# Side-chain replacements in a minibinder against a Streptosporangiaceae nitroreductase

Target nitroreductase: MTDRTPGYRPKEIVQDLIARSRSRRDSGPARGRNPSAGRGTGHLLPPASTPTIDPMTVLALRQATRFYRPTGIDQAAMAGVLQAPSSARADLDTAATVPDVRIMAAAYRVEGLRPGLYAVDPAGRRIDYLAVLPPAREWLLQDEFADAALVTVITCDLPAVATAGAHAHRLVMHQAGVAAHSMWLAAGRRGLAGSIFGGLVPWGVPLSDFRPGGVRSPLLAFACGFPMSDPAVSPWGTAGGWTGDS

Starting minibinder: MIEEFRKIFNGSGFESISIAELYAQVAYLSNTEGKFDADVLYDFYEELQYLYEEGDFEAVKEVVNEFLEELES

Modelled complex:
């Protein structure tokens, strides 16, 4: 069923969204203070594996994958995924005014790595073990994502964003979107499948375990791993996905 | 990269993309093109969520295609 609003004019809506954004531009600078909690005691990942697939091919073969082989990924592939956001952030060129986003990694099946939740440093080179993996339904609305080899969660420092105001929240969402897609590309270029999602149970993420600095808020998440050799008929069919059919 | 996404999005891929995936892809393309700031992208995300909650999936498709057109302009 198509239940379209009559007279909907997307070009005018997009232009209005752009115009409203420009009128809010001078509401004040966002100030993200990101005190480095890094201590140099975590696990240093090996060099990222070399991507073997052209990014245009990854886009052409895009699929949302819910079903993964029990095969783990190696740490070099994990490094490639985790380092992608750092490279993409440099392209934003918003320097010291950009609020900090950090990656938490749920490593379900990574060769040579204890399954667990890990804090990831800003460059994606070092990980620190945080906790045992929680049951999927405590933190994932679609617990089939726990079948992926790796799930990353893009987080922000909630007190810092709250102090900096509404513009800071918009900046961290922008960073999160860029980070999630860059990780998706990095995974796909290495022969992995993946899905970006936002369905997290807010209190199910063990954010209180992110020391120091208090509470971190999840923004977006990304799951990846080796797909089943014959994934579902729909190459992009996620349970949280949108279908045009009713 | 925009052209490739548009071809897939308007083909068979649209019906299987979540709102989070749509947002992330547009944010990434916008960053690559040096367009839309964070306020525009956030308003885009809110509009997608609103339309999704209203069940107006054709409008979601139209808004995304208009953003892609603006990225290329």
């Amino acid at each position: 069923m198509t239940d379209r609003t009559p007279g909907y004019r997307p070009k005018e809506i997009v232009q209005d969204l752009i115009a409203r954004s420009r009128s809010r531009r001078d509401s004040g600078p966002a100030r993200g203070r990101n005190p480095s909690a890094g201590r140099g005691t975590g696990h240093l990942l090996p060099p990222a594996s070399t991507p073997t697939i052209d990014p245009m091919t990854v886009l052409a073969l895009r699929q949302a994958t819910r079903f993964y082989r029990p095969t783990g990924i190696d740490q070099a592939a994990m490094a490639g995924v985790l380092q992608a956001p750092s490279s993409a952030r440099a392209d934003l060129d918003t320097a010291a005014t950009v609020p900090d986003v950090r990656i938490m990694a749920a490593a379900y099946r990574v060769e040579g790595l204890r399954p667990g939740l890990y804090a990831v440093d800003p460059a994606g080179r070092r990980i620190d073990y945080l906790a045992v993996l929680p049951p999927a339904r405590e933190w994932l609305l679609q617990d089939e994502f726990a079948d992926a080899a790796l799930v990353t969660v893009i987080t922000c420092d909630l007190p810092a964003v709250a102090t900096a105001g509404a513009h800071a929240h918009r900046l961290v969402m922008h960073q999160a979107g860029v980070a999630a897609h860059s990780m998706w590309l990095a995974a796909g270029r290495r022969g992995l499948a993946g899905s970006i999602f936002g369905g997290l149970v807010p209190w199910g993420v063990p954010l209180s375990d992110f020391r120091p600095g208090g509470v971190r808020s999840p923004l977006l998440a990304f799951a990846c791993g080796f797909p089943m050799s014959d994934p579902a008929v729909s190459p992009w069919g996620t349970a949280g996905g949108w279908t045009g059919d009713s | 990269m925009i052209e490739e996404f548009r071809k897939i999005f308007n083909g068979s891929g649209f019906e299987s993309i979540s709102i989070a995936e749509l947002y992330a892809q547009v944010a990434y393309l916008s960053n690559t093109e040096g367009k839309f700031d964070a306020d525009v992208l956030y308003d885009f995300y809110e509009e997608l969520q609103y339309l999704y909650e209203e069940g107006d999936f054709e409008a979601v498709k139209e808004v995304v295609n208009e953003f892609l057109e603006e990225l290329e302009s």

The site centred on a helical stretch of the target running from His167 to Leu185, with a strand carrying Ile196 beside it. Helix 2 of the 73-residue binder lay against target Gly177, Val178 and His181, and helix 3 covered Arg170, Met173 and His174. Binder helix 1 reached target Met56 and Leu59, while helix 4 met the target's N-terminal segment around Tyr8 and Val14.

Nothing was tested at the bench: all structures and effects on binding are a model's predictions. Each step made replacements in the template, the best design up to that point, and was compared with it.

## Helix 2 and its surroundings

Step 1 combined I17F and E21L. Binder Ile17, in the loop before helix 2, had rested against target Arg62, and Glu21 had hydrogen-bonded to the backbone of target Ile196. The variant scored far below the template and could not be placed on the target with confidence. Leucine cannot make that hydrogen bond, and phenylalanine may have crowded the loop, so either could have been responsible.

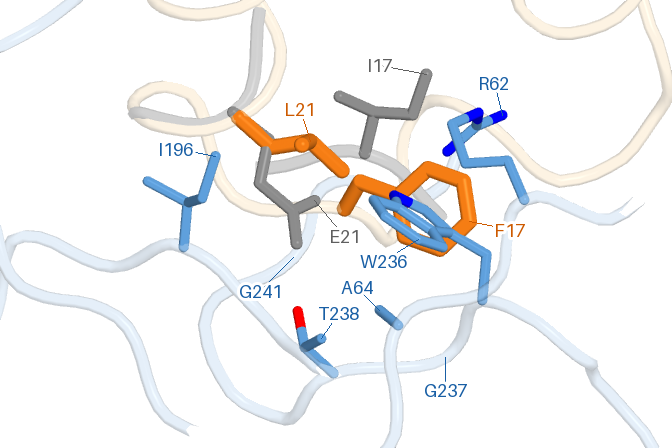
I17F and E21L on the template's pose near target Arg62, Ile196 and Trp236, with old side chains gray, new ones orange and target residues blue. These views use one predicted model apiece and draw its polar contacts as dashes; the text follows the consensus of the predictions, so the two can differ.

Step 2 introduced A27G and E70L. Ala27, in helix 2, had sat against target Gly177, and Glu70, in helix 4, had hydrogen-bonded to target Gln15. This pair scored far below the template, with no reliable binding mode. Glycine removes a packing methyl group and tends to loosen helices, although the loss of the polar contact may also have mattered.

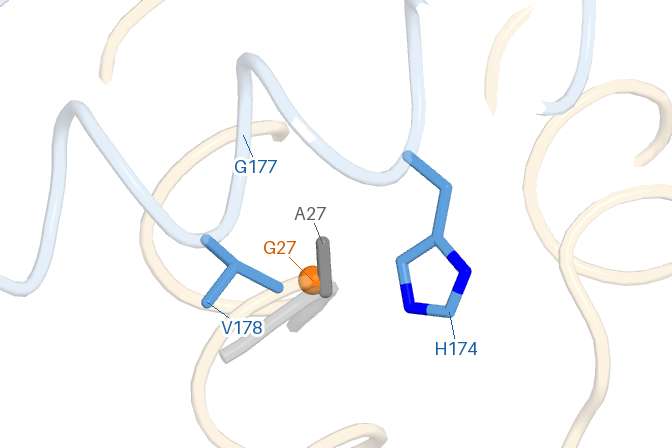
A27G, overlaid on the template's pose, beside target His174, Gly177 and Val178.

In step 3, I17D and Y23D put aspartate at two positions. Ile17 had touched target Arg62. Tyr23, in helix 2, had packed against target Met173, Gly177 and Leu220 and hydrogen-bonded to the backbone of Met173 and His174. The result scored far below the template, and its placement was uncertain. A short, charged side chain would probably fill the tyrosine's largely nonpolar niche poorly, though that replacement was not tested alone.

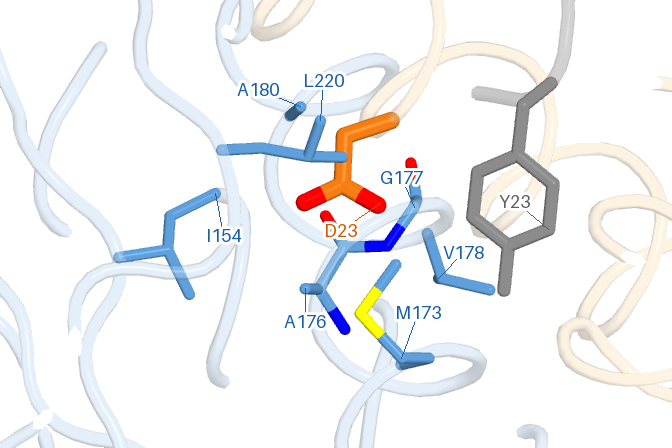
Y23D, overlaid on the template's pose, among target Met173, Gly177 and Leu220.

Step 4 paired A24Y with Y28T, both in helix 2. Ala24 had faced target Gly177 and Ile196, while Tyr28 had spread over target Val178, His181, Ser182 and Leu185. The design scored far below the template and yielded no trustworthy complex. Plausibly, a ring did not fit where the helix ran close to the target, or threonine was too short to cover the patch beyond.

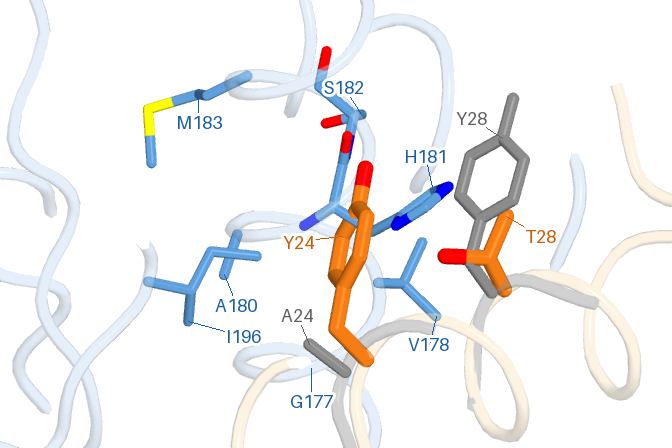
A24Y and Y28T, overlaid on the template's pose, near target Gly177, Val178, His181 and Ile196.

Step 5 tried A24G with E66R. Ala24 had contacted target Gly177 and Ile196, and Glu66, in helix 4, had lain against target Pro10, Lys11 and Val14. The variant scored below the template. Gly24 only grazed target Gly177 and His181, and Arg66 found no lasting partner. The binder shifted, and its Asp39 and Val40 lost packing against target Ser21. Both the missing methyl group and a positive charge near target Lys11 could have contributed.

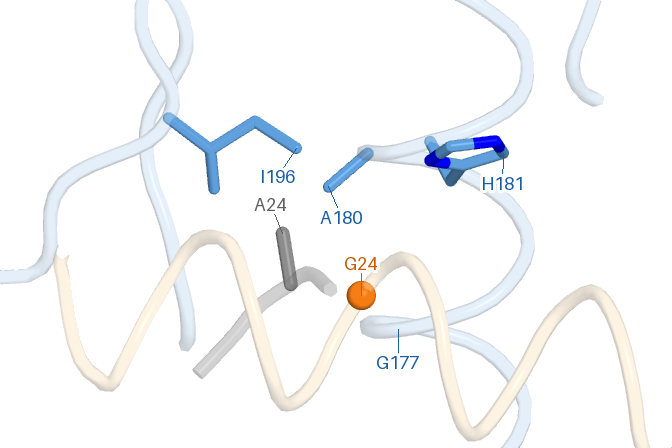
A24G beside target Gly177, Ala180, His181 and Ile196.

## The N-terminus and helices 3 and 4

Step 6 made M1F and A38M. The binder's Met1 had touched target Met56 and Leu59, and Ala38, in helix 3, had nestled among target Arg170, Leu171 and His174. The combination scored far below the template, and the model found no convincing pose. Methionine may have been too long for the alanine's recess, but an effect of the N-terminal ring could not be excluded.

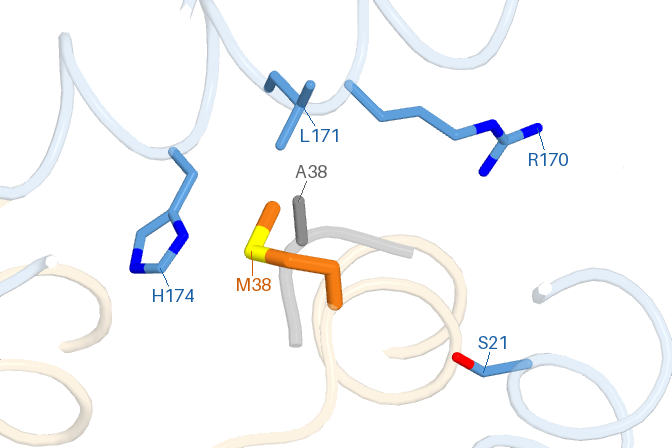
A38M, overlaid on the template's pose, near target Ser21, Arg170, Leu171 and His174.

Step 7 was the single replacement V60I, at a helix 4 position with no persistent target contact. It scored above the template and became the new one. Ile60 also stayed clear of the target. Elsewhere, binder Asp56 gained a salt bridge to target Arg4, and Val40 lost a backbone hydrogen bond to target Ser21. The extra carbon may have improved packing within the binder, an indirect effect that the contacts could not confirm.

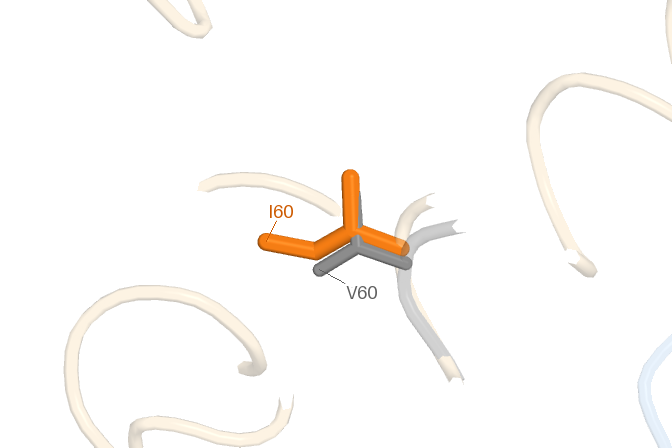
V60I, with no target residue near enough to be drawn.

Step 8 tested D39E in helix 3, where Asp39 had formed a salt bridge with target Arg170 and a hydrogen bond to target His167. It scored about level with the template and was not kept. Glu39 preserved both interactions and added packing against His167. The position apparently accepted a carboxylate at either length.

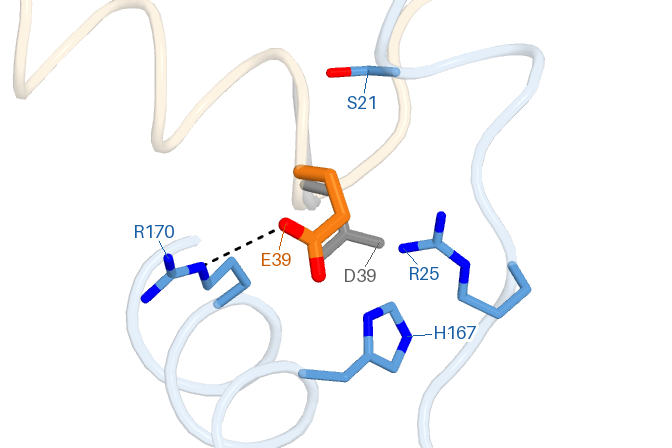
D39E near target Ser21, Arg25, His167 and Arg170.

Step 9 brought V63E and E70D into helix 4. Val63 had packed against target Tyr8 and Pro10, whereas Glu70 by then only brushed target Val14 and Gln15. The variant scored below the template. Neither new residue held a contact, and the binder moved, with helix 3 losing packing against target Leu17, Ile18 and His174. A charge on the nonpolar Tyr8 and Pro10 surface seemed the likelier cause, since Glu70 had little contact to lose.

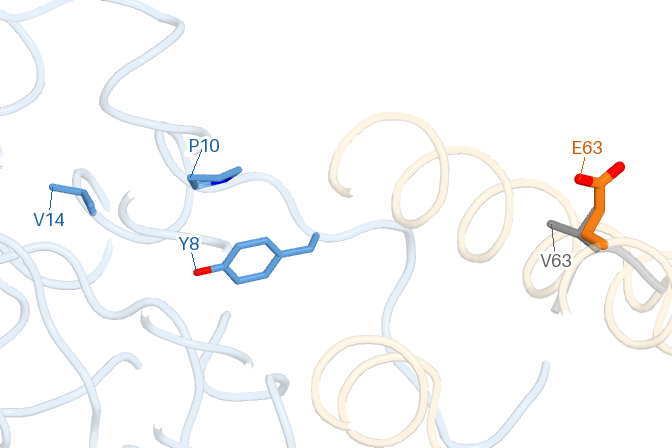
V63E beside target Tyr8, Pro10 and Val14.

## The loop before helix 2 and the face of helices 2 and 3

Step 10 joined F9L and I17L. Phe9, in helix 1, had made no regular contact with the target, and Ile17 had leaned on target Arg62. The pair scored above the template, and both replacements were carried forward. Leu9 remained off the interface, and Leu17 kept the Arg62 contact. Binder Glu21 gained packing against target Ser195 and recovered its hydrogen bond to the Ile196 backbone, while Ile8 lost touch with target Leu59 and Ala60. A small resettling of the loop may have helped, but neither leucine could be credited alone.

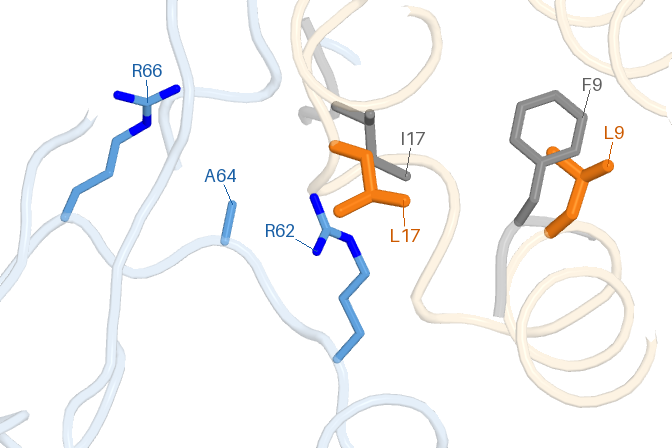
I17L and F9L, with target Arg62, Ala64 and Arg66.

Step 11 combined E15K and Y42L. Glu15, in the loop, had packed against target Trp236 and formed a backbone hydrogen bond with it. Tyr42, in helix 3, had covered target His169, Arg170 and Met173. The design scored far below the template. Lys15 left Trp236 and scarcely reached target Thr243, while Leu42 kept Arg170 and Met173 but missed His169. Reduced coverage at either site could have explained the drop.

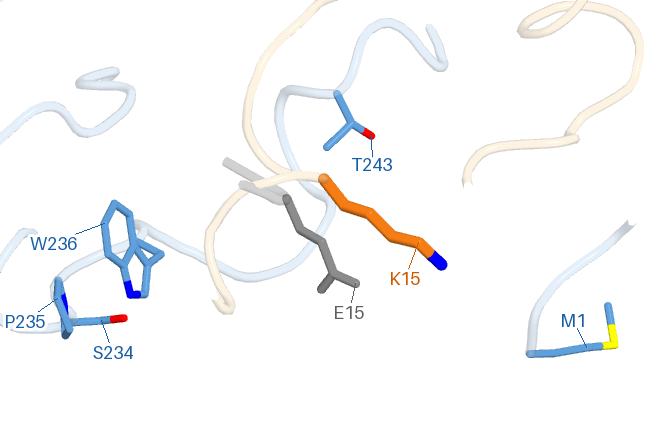
E15K near target Pro235, Trp236 and Thr243.

Step 12 introduced Q25A and L41I. Gln25, in helix 2, had hydrogen-bonded to target Arg62 and touched target His181, and Leu41, in helix 3, had packed against target His174. The variant scored much the same as the template, which stayed in place. Ala25 lost the hydrogen bond and hardly met His181, whereas Ile41 retained His174. Binder Asn31 gained a hydrogen bond to the backbone of target Ala88, but packing against target Trp236 diminished. Both replacements seemed tolerable, unless their effects cancelled.

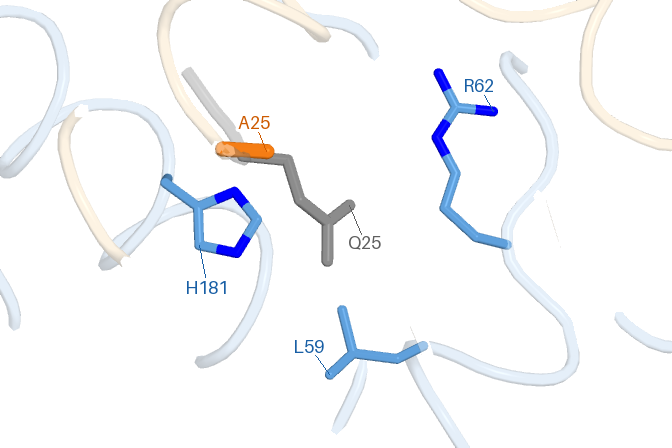
Q25A beside target Leu59, Arg62 and His181.

Step 13 made L41F alone, again replacing the leucine that lay against target His174. It scored far below the template. Phe41 still touched His174, but nearby binder Ala38 lost its packing against target Arg170, and Glu21 and Leu22 lost theirs against target Ser195 and Trp236, respectively. Since isoleucine had been accommodated, the bulkier ring probably disturbed how the helices sat on the target.

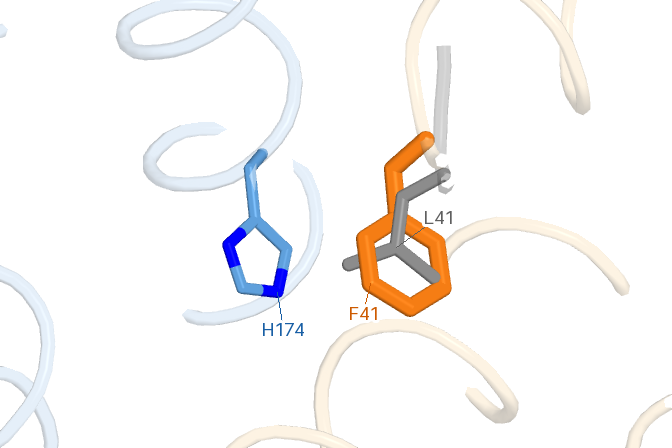
L41F next to target His174.

Step 14 paired E21L with Y42H. Glu21 had packed against target Ser195 and Ile196 and bonded to the latter's backbone, and Tyr42 had lain across target His169, Arg170 and Met173. This design scored far below the template. The binder adopted a different pose, with Leu21 against target His169 and Met173 and His42 against target Leu141. Together with step 1, this suggested that Glu21 helped fix the binder's orientation, although E21L was never tried by itself.

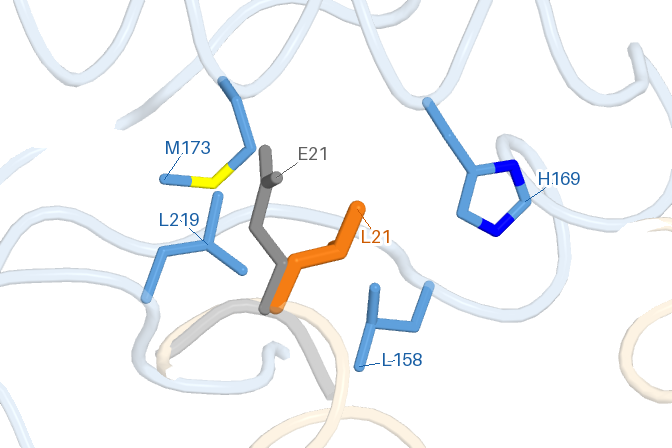
E21L near target Leu158, His169, Met173 and Leu219, with the template binder overlaid on the variant's pose.

Step 15 tested D39Q, at the aspartate that engaged target His167 and Arg170. The replacement scored below the template. Gln39 packed against target Ser21 and Arg170 and hydrogen-bonded to the arginine, but the salt bridge and the His167 bond were gone. Glutamate, of nearly the same size, had scored level in step 8, so the negative charge was probably what mattered.

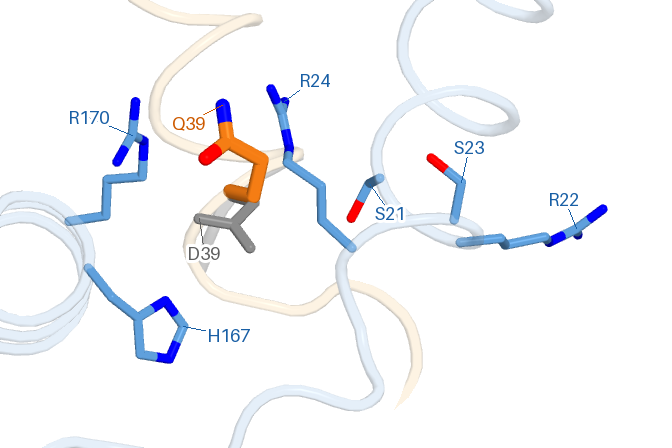
D39Q near target Ser21, His167 and Arg170.

## The target's C-terminal loop and the patch around His181

Step 16 combined Q25A with Y52K. Gln25 had contacted target Arg62 and His181. Tyr52, in helix 3, had packed against target Trp236 and Gly241 and hydrogen-bonded to the backbone of Gly240 and Gly241. The variant scored above the template and replaced it. Ala25 barely reached His181, and Lys52 lay against target Trp242. Binder Ile8 regained target Leu59 and Ser16 met target Ala64, although Leu22 and Ala24 lost packing against target Trp236 and Ile196, respectively. Lysine's long chain and positive charge can both suit a tryptophan ring. The level result with Q25A in step 12 pointed toward Y52K, without isolating it.

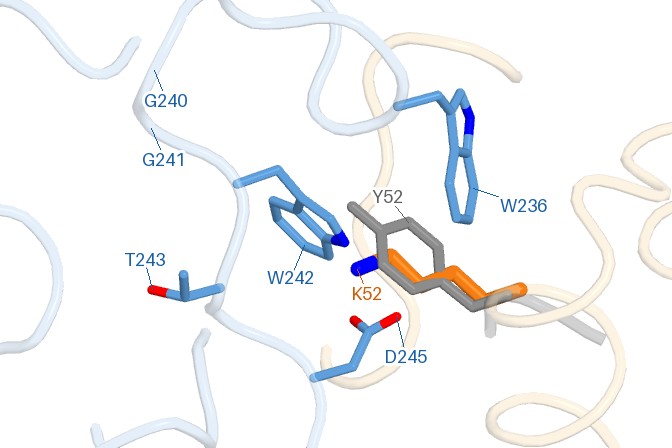
Y52K near target Trp236, Gly240, Gly241 and Trp242.

Step 17 made Y28Q and F67M. Tyr28 had covered target Val178, His181, Ser182 and Leu185, and Phe67, in helix 4, had packed against target Val14. The pair scored far below the template. Gln28 held only His181. Met67 kept Val14, but binder Val63 lost its contact with that residue. As in step 4, removal of the broad tyrosine ring was a likely cause, though a second replacement accompanied it both times.

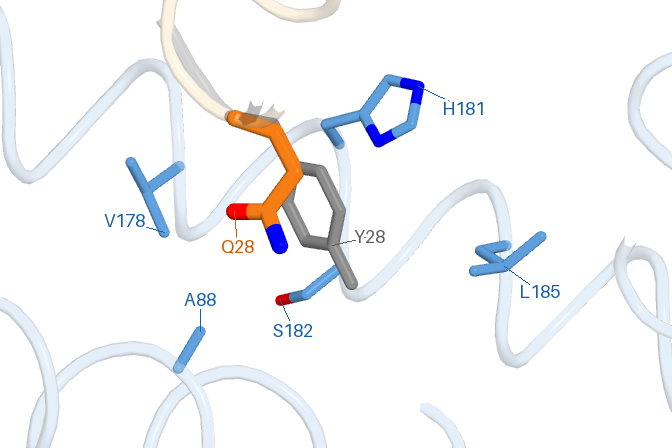
Y28Q beside target Val178, His181, Ser182 and Leu185.

## The resulting design and its interface

The best design overall came from step 16 and carried F9L, I17L, Q25A, Y52K and V60I. It scored far above the starting binder, and its interface was predicted with confidence.

Final minibinder: MIEEFRKILNGSGFESLSIAELYAAVAYLSNTEGKFDADVLYDFYEELQYLKEEGDFEAIKEVVNEFLEELES

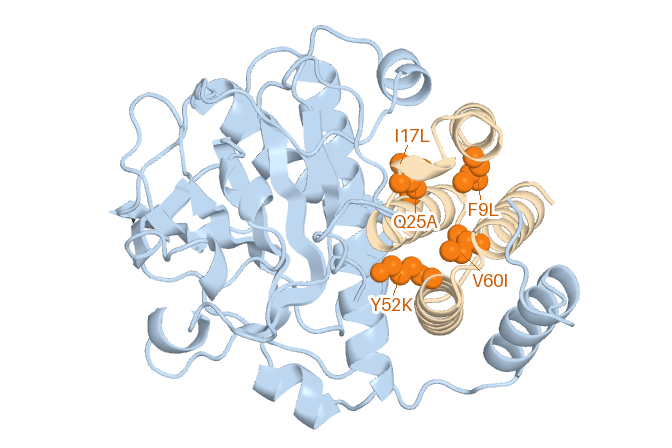
The whole final complex, with the target pale blue, the binder pale orange and side chains that differ from the start shown as orange spheres.

The predictions favored keeping the central contacts of helices 2 and 3 and making changes around them. The clearest evidence came from single replacements. Binder position 39 called for a carboxylate facing target His167 and Arg170, position 41 preferred an aliphatic side chain to phenylalanine against target His174, and position 60, away from the target, did better with isoleucine than valine.

Paired replacements gave less certain guidance. They favored tyrosines at binder positions 23, 28 and 42 to cover the target surface from His169 to Leu185, and alanines at 24, 27 and 38 where the helices approached the target closely. They also supported Glu21 for the backbone of target Ile196, Leu17 against target Arg62, Val63 on target Tyr8 and Pro10, and Lys52 beside target Trp242. On these predictions, a designer should avoid glycine or bulky residues at the close-set alanines, smaller substitutes for the central tyrosines, new charges on nonpolar patches, and loss of the carboxylates at positions 21 and 39.